# Reviewing a helical minibinder against an SMI1/KNR4 family protein

The target is a bacterial protein of the SMI1/KNR4 family, possibly one domain of a longer chain. Many members of this family act as immunity proteins that protect bacteria from toxins.

Target sequence: MIPYGLSPDQFCQRYRRHLQRTTPTTIDKFRTLLARALPDEPLTGEVQLFLGEDGLDVPEAWLYLSGENNKVDASDPTLFAGKAMDLQLGLQSIPEFDLAYFEGDFGGVTLMANTLKSWLAECWWKAGGWSWPVALTLAVHDGFDDGERIALTETA

The site combines a strand surface with neighboring loops. The strands offer aromatic residues (F50, W62, Y64) and acids (E46, E60). The loops add more acids (E53, D57, D142), along with H141 and a greasy patch around V72, L79 and F80.

The starting binder is an 85-residue helical protein. Helix 4 covers the strands, helix 3 faces E53, H141 and D142, and helix 1 lies near V72 and F80.

Starting binder: GGSFASSPLGRAFAAYLRRRAAQDDKRLYERLGELQAASKDAKEFDKEITKLRKKVSDPDRKKKLRDVQIRLYALIMAEEAERAQ

Predicted structure:
């Protein structure tokens, strides 16, 4: 149990320290993804972070790619086979913060969502992702964060 | 405009929901079909699923709703791409 009393900055720093335990693994997974062959066409994409019911579940990151030859096809009986890719990052559950961080006016859910989003973008950039030829953005699903999309690539 | 359920992608998603209803948890997926039919686009449907997910207490149902939203996001992207043309 991490007791109540941290400032917002200290809270975010503690959560970022928690995330740092998975930074090497996350960078390695992104390097593997970046090495995969892409279709020979312009691509756009999004990484969406799904944080669960209260924004406190184990996060999942999913990649969605779209292109002229990679559109969602209404005639496809499997619907979305290959359109949504689980990045399988193996992200950790949140630290055992006192529930007071998530109640009242402290805003712990939003602070953690923004910290996670920023940390994931940094991992992507450290993996060399900025020059990936997909116009790619990162966002949090369900509006737990500040609502801002992060450009992961130069063309985004 | 038209409703989400009457569009080509919306009809395909409705068929997916019917297939899931035939396999498992029929009442949940039928409820989702009702919500889809009442929604103007995939983005509105997604927000309604979030509201439903918060009301449901069964963890297995919450997970199924999250999985539906993950699949639905591809349609949200497709609708946004069409508006940008």
């Amino acid at each position: 149990m991490i007791p109540y009393g941290l400032s917002p900055d200290q809270f975010c720093q503690r959560y970022r320290r928690h995330l740092q335990r998975t930074t090497p693994t996350t960078i390695d997974k992104f390097r593997t993804l970046l090495a995969r062959a892409l279709p020979d066409e312009p691509l756009t994409g999004e990484v969406q972070l799904f944080l669960g019911e209260d924004g406190l579940d184990v996060p999942e990151a999913w990649l969605y790619l779209s292109g002229e030859n990679n559109k969602v096809d209404a005639s496809d009986p499997t619907l979305f086979a290959g359109k949504a890719m689980d990045l399988q990052l193996g992200l950790q559950s949140i630290p055992e913060f006192d529930l007071a961080y998530f109640e009242g006016d402290f805003g712990g859910v939003t602070l953690m969502a923004n910290t996670l989003k920023s940390w994931l973008a940094e991992c992507w950039w450290k993996a060399g992702g900025w020059s990936w030829p997909v116009a790619l953005t990162l966002a949090v699903h369900d509006g737990f964060d500040d609502g801002e999309r992060i450009a992961l690539t130069e063309t985004a | 405009g038209g409703s989400f359920a009457s569009s080509p992608l919306g009809r395909a998603f409705a068929a997916y929901l019917r297939r899931r209803a035939a396999q498992d948890d029929k009442r949940l997926y039928e409820r989702l079909g009702e919500l889809q039919a009442a929604s103007k686009d995939a983005k509105e449907f997604d927000k309604e699923i979030t509201k439903l997910r918060k009301k449901v207490s069964d963890p297995d149902r919450k997970k199924k709703l999250r999985d539906v939203q993950i699949r639905l996001y591809a349609l949200i992207m497709a609708e946004e791409a069409e508006r940008a043309q």

Every structure and every ranking below comes from a structure prediction model; none has been tested at the bench. Each candidate is compared with the baseline, the best-ranked design up to that point.

## F13->P, D46->N, R66->N, A74->V

In the baseline, F13 on helix 1 sits against the target's L79 and F80. On helix 3, D46 hydrogen-bonds H141 but lies near the like-charged D142. On helix 4, R66 forms a salt bridge with E60, rests on F50 and hydrogen-bonds its backbone, while A74 touches F80.

The candidate comes out far behind in the prediction, and the baseline stands. The model cannot place it reliably, so no new contacts can be read. R66->N removes a positive charge facing an acid, which may contribute, but the four substitutions cannot be separated.

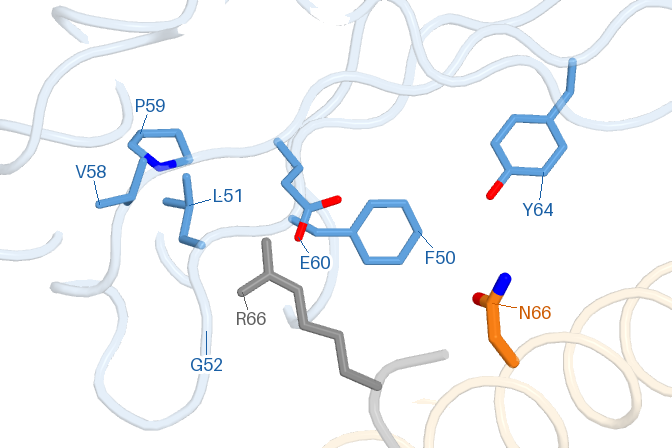
R66->N near the target's F50, E60 and Y64, laid onto the earlier design's pose, with the old side chain gray, the new one orange and the target's residues blue. Throughout, dashed lines are the polar contacts of just the one model drawn; the discussion ignores those that don't recur across predictions.

## L9->V, R66->Q, A74->L, L75->F

L9 on helix 1 touches the target's V72 and A74. R66 holds E60 and F50, and the binder's A74 and L75 both lie against F80.

This set is strongly disfavored by the calculation, so the baseline is unchanged. V9 keeps both of L9's contacts. Q66 still rests on F50 but has no salt bridge, as expected of an uncharged side chain. L74 moves to Y64, V72 and K83, and F75 to V72, leaving F80 without either partner. M77 also loses its contact with E46.

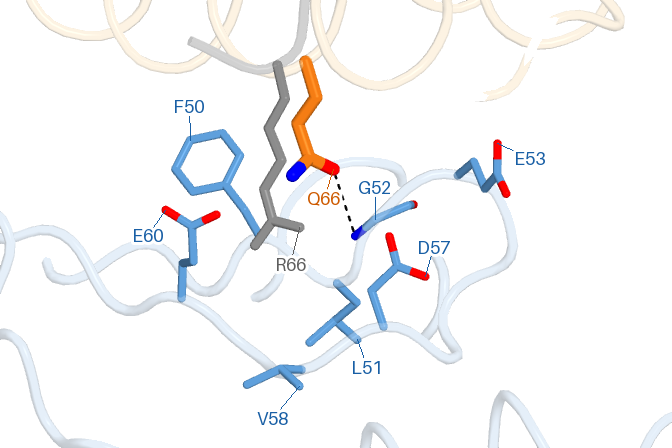
R66->Q, with the target's F50, E53, D57 and E60 around it.

## P8->N, L9->V, D46->E, R66->V

P8 makes only marginal contact with the target's A74, beside L9 on V72 and A74. D46 bonds H141, and R66 pairs with E60 and F50.

The candidate falls far behind in the prediction; the baseline holds. Its pose is too uncertain to interpret. D46->E preserves charge, whereas R66->V gives up the positive charge opposite E60, a plausible but unisolated cost.

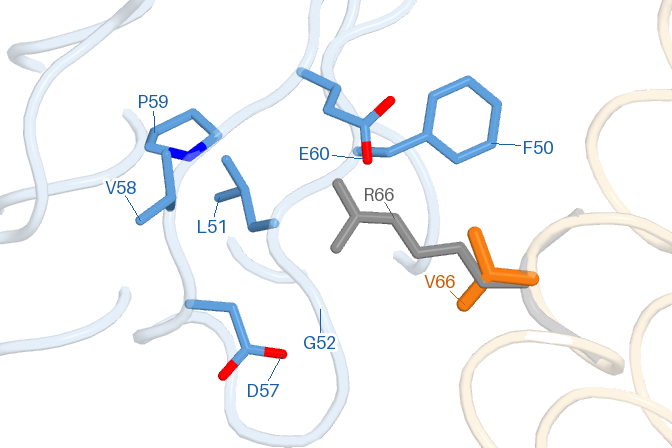
R66->V beside the target's F50, V58 and E60, laid onto the earlier design's pose.

## A12->N, T50->H, K62->Y, M77->W

A12 touches the target's A74 from helix 1. T50 on helix 3 hydrogen-bonds D142. On helix 4, K62 forms a salt bridge with E53, and M77 sits over G45, E46 and Y64.

The calculation strongly disfavors this combination, and the baseline carries on. No dependable interface is predicted. Tyrosine cannot supply lysine's positive charge to E53, and tryptophan is much bulkier than methionine; either change could hurt, but neither is tested alone.

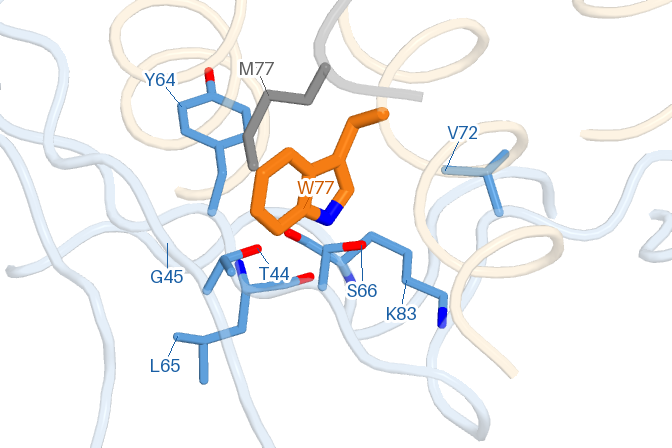
M77->W near the target's G45, Y64 and V72, laid onto the earlier design's pose.

## F13->L, R19->V, I70->T, Y73->R

F13 contacts L79 and F80, and R19 hydrogen-bonds the backbone of P77. I70 lies against F50 and W62 while its own backbone bonds Y64. Y73 hydrogen-bonds E46, Q48 and R149 and also touches Y64.

The candidate comes out behind, though not by the widest margin, and the baseline is retained. The binder shifts on the target. L13 and V19 lose lasting contact, T70 keeps only W62, and R73 reaches F50, W62 and E60, forming a salt bridge with the last. K51 and K54 gain salt bridges to E53 and D57, but D46, T50 and K62 lose their polar partners. The new charge pairs apparently do not make up for the contacts given up.

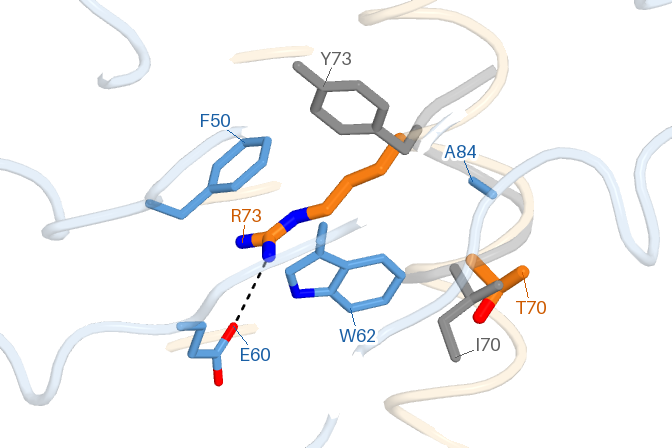
Y73->R and I70->T near the target's F50, E60 and W62, with the old binder laid onto the new pose.

## G2->S, L9->A, L28->F, M77->K

G2 and L28 do not contact the target. L9 meets V72 and A74, and M77 covers G45, E46 and Y64.

This candidate is disfavored by the calculation, by a moderate margin, and the baseline remains. S2 and F28 still make no contact, and A9 loses the ones L9 had. K77 forms a salt bridge with E46 but no longer touches G45 or Y64. R66 gains a hydrogen bond to the backbone of V58. The likely trade is greasy contact for charge, at both L9 and M77.

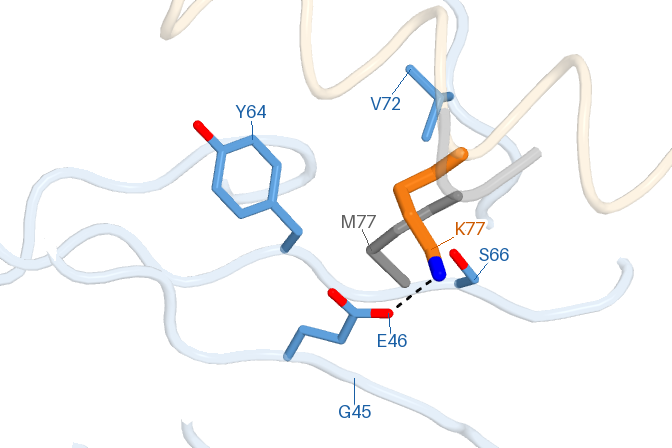
M77->K beside the target's G45, E46 and Y64.

## P8->Q, K54->E, I70->L, R71->A

P8 is at the edge of the site. K54 on helix 3 lies along E53, I70 covers F50 and W62, and R71 rests on F80.

The prediction puts the candidate far behind, leaving the baseline in place. It yields no trustworthy pose. The clearest liability is K54->E, which sets a negative charge near the acidic E53, although the other edits may share the blame.

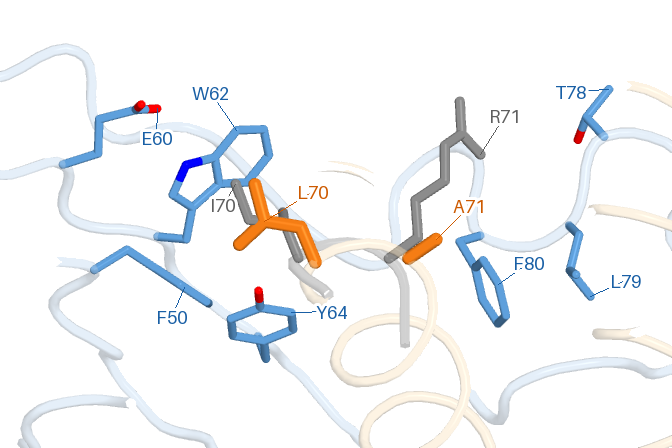
I70->L and R71->A near the target's F50, W62, Y64 and F80, laid onto the earlier design's pose.

## R53->M, R66->T, Y73->F, A74->W

R53 bridges E53 and D142, and R66 pairs with E60. Y73 bonds E46, Q48 and R149, and the binder's A74 touches F80.

Ranked against the baseline, which stays, this set is heavily disfavored. The predicted placement is unreliable. Two arginines that face acids are gone at once, a reasonable suspect, while Y73->F also removes a hydroxyl and A74->W adds much bulk.

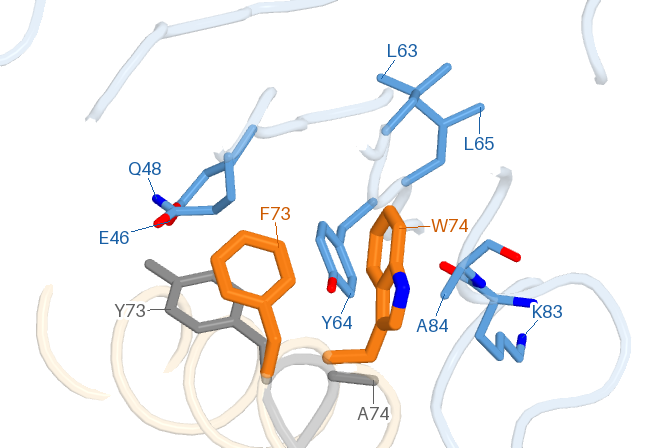
A74->W and Y73->F near the target's E46, Q48 and Y64, laid onto the earlier design's pose.

## D46->L, T50->I, K62->H, R71->K

D46 hydrogen-bonds H141, T50 bonds D142, K62 forms a salt bridge with E53, and R71 lies against F80.

Again the candidate lands far behind in the prediction, and the baseline is kept. The model does not settle on an interface. D46->L and T50->I replace two hydrogen-bonding side chains with greasy ones on the polar face of helix 3, which probably suits H141 and D142 poorly.

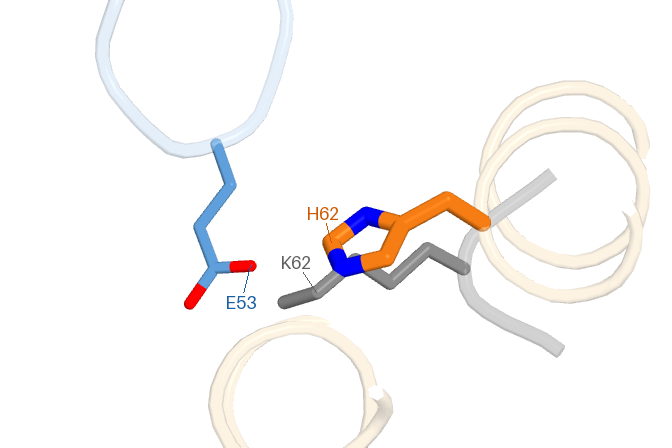
K62->H beside the target's E53.

## F13->Y, K54->F, K62->F, M77->L

F13 touches L79 and F80. K54 and K62 both face E53, and M77 covers G45, E46 and Y64.

The calculation disfavors this set by a large margin; the baseline does not move. Contacts cannot be assigned with confidence. Losing two positive charges near E53 is the likeliest problem, but F13->Y and M77->L are not ruled out.

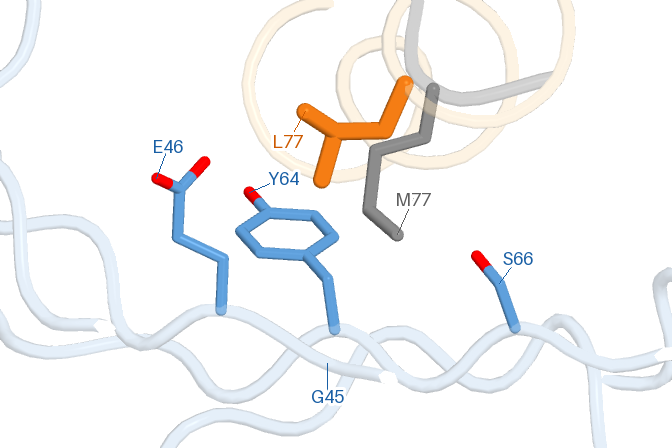
M77->L beside the target's G45, E46 and Y64.

## F13->L, R66->I, Q69->R, L75->K

F13 and L75 both lie on F80, R66 holds E60 and F50, and Q69 rests against H141.

The candidate comes out far behind, so the baseline persists. No reliable pose emerges. Isoleucine cannot pair with E60, and L75->K puts a charge where a greasy residue met F80; these are possible causes, not separated ones.

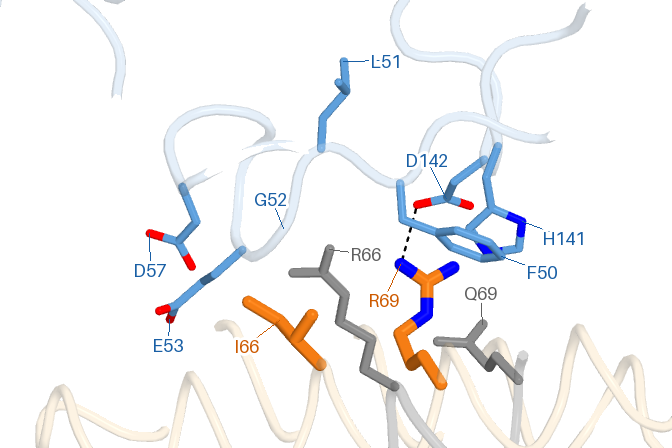
R66->I and Q69->R near the target's F50, E53, H141 and D142.

## L9->R, R66->K, I70->F, Y73->F

L9 meets V72 and A74, R66 pairs with E60, I70 covers F50 and W62, and Y73 bonds E46, Q48 and R149.

This one, too, is strongly disfavored, and the baseline survives. The interface is not predicted with confidence. R66->K keeps the positive charge, so charge loss there cannot be the explanation; L9->R, which brings charge to a greasy spot, is one candidate cause among several.

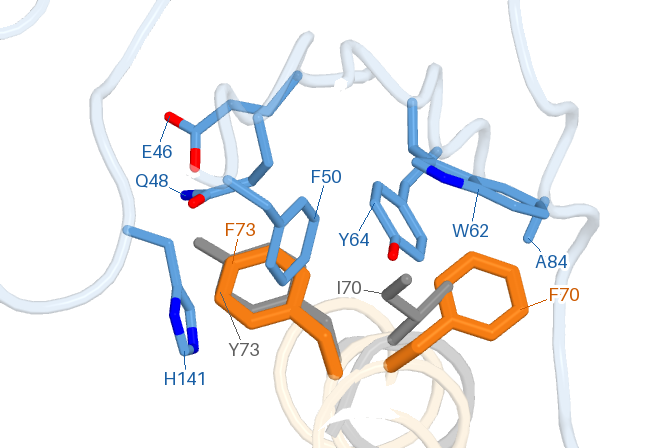
Y73->F and I70->F near the target's E46, F50, W62 and Y64.

## S7->T, R20->L, Q36->A, T50->S

S7, R20 and Q36 do not touch the target. T50 on helix 3 hydrogen-bonds D142.

The candidate comes out ahead in the prediction and becomes the new baseline, with all four substitutions carried forward. S50 keeps the bond to D142, as its retained hydroxyl allows, and the other three positions remain out of contact. R66 gains a hydrogen bond to the backbone of V58. These contacts do not fully explain the gain, and no single edit can claim it.

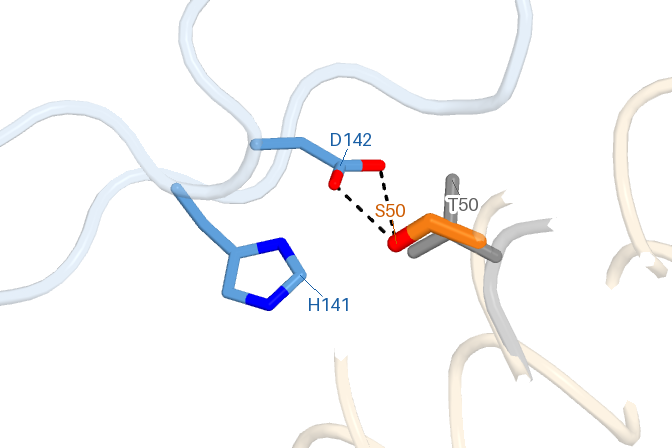
T50->S beside the target's H141 and D142.

## Q23->E, K26->A, F45->L, R71->F

Q23, K26 and F45 make no target contact. In the current baseline, R71 on helix 4 rests on F80 and hydrogen-bonds the backbone of T78.

The set is favored by the calculation and replaces the baseline, so these four edits also carry forward. F71 gives up the hydrogen bond but stays against F80, a natural pairing of two aromatic rings. Helix 1 loses its contacts with the target's A74, and the binder's A78 loses V72. Why the whole set gains is not clear from the contacts.

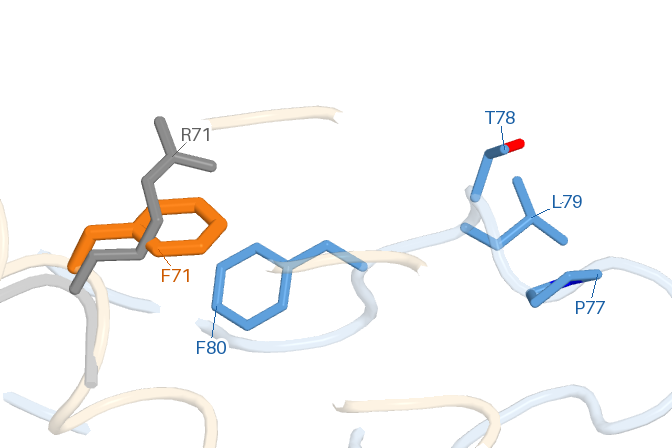
R71->F near the target's P77, T78, L79 and F80.

## D46->L, R53->I, K54->Q, A74->T

D46 hydrogen-bonds H141, R53 bridges E53 and D142, K54 lies along E53, and the binder's A74 now touches Y64.

The prediction places the candidate far behind, and the baseline stays. Its pose cannot be trusted. The set strips two positive charges from helix 3 where it faces acids, probably a cost, though A74->T and D46->L are changed too.

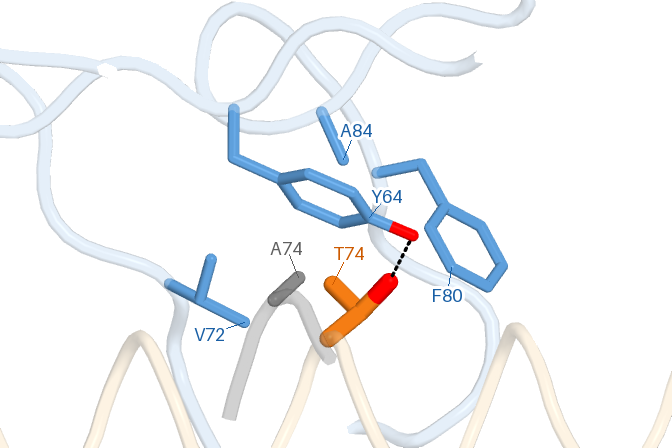
A74->T near the target's Y64, V72 and F80.

## The leading design

The best-ranked design is the baseline that includes R71->F. It differs from the start by S7->T, R20->L, Q23->E, K26->A, Q36->A, F45->L, T50->S and R71->F, and is ranked far ahead of it.

Final binder: GGSFASTPLGRAFAAYLRRLAAEDDARLYERLGELAAASKDAKELDKEISKLRKKVSDPDRKKKLRDVQIFLYALIMAEEAERAQ

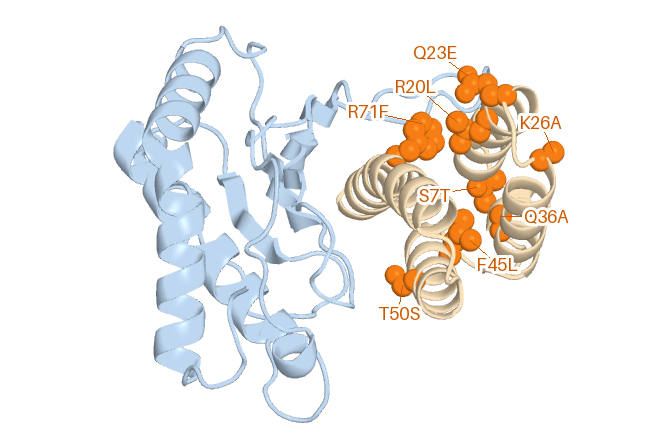
The whole final complex, with the target pale blue, the binder pale orange and the side chains that differ from the start shown as orange spheres.

## What this target wants from a binder

The predictions favor a helix 4 that sets greasy and aromatic side chains on the strands, with positive charges toward the acids. I70 covers F50 and W62, M77 covers G45, E46 and Y64, and Y73 combines ring contact with hydrogen bonds to E46 and Q48. Every replacement tried at these three positions ranks behind, always alongside other edits. R66 serves E60, F50 and the V58 backbone; even lysine there falls behind in its set, so keeping arginine is the safer choice. A small A74 is also safer, since V, L, W and T all sit in losing sets.

At position 71, phenylalanine against F80 belongs to a favored set, while alanine and lysine do not.

Helix 3 and the start of helix 4 should stay polar. R53, K54 and K62 suit E53, and R53 also reaches D142. A small hydroxyl residue at 50 can bond D142, whether threonine or serine. D46 is best left alone, although its closeness to D142 is not ideal.

Helix 1 matters less clearly. L9 keeps a greasy contact with V72 in the final design, but the starting contacts of F13 and R19 are absent there.

Avoid negative charge near E53, and avoid trading greasy cover over Y64 for charge. Positions away from the target deserve attention as well, since both favored sets changed several of them, though their separate effects remain unknown.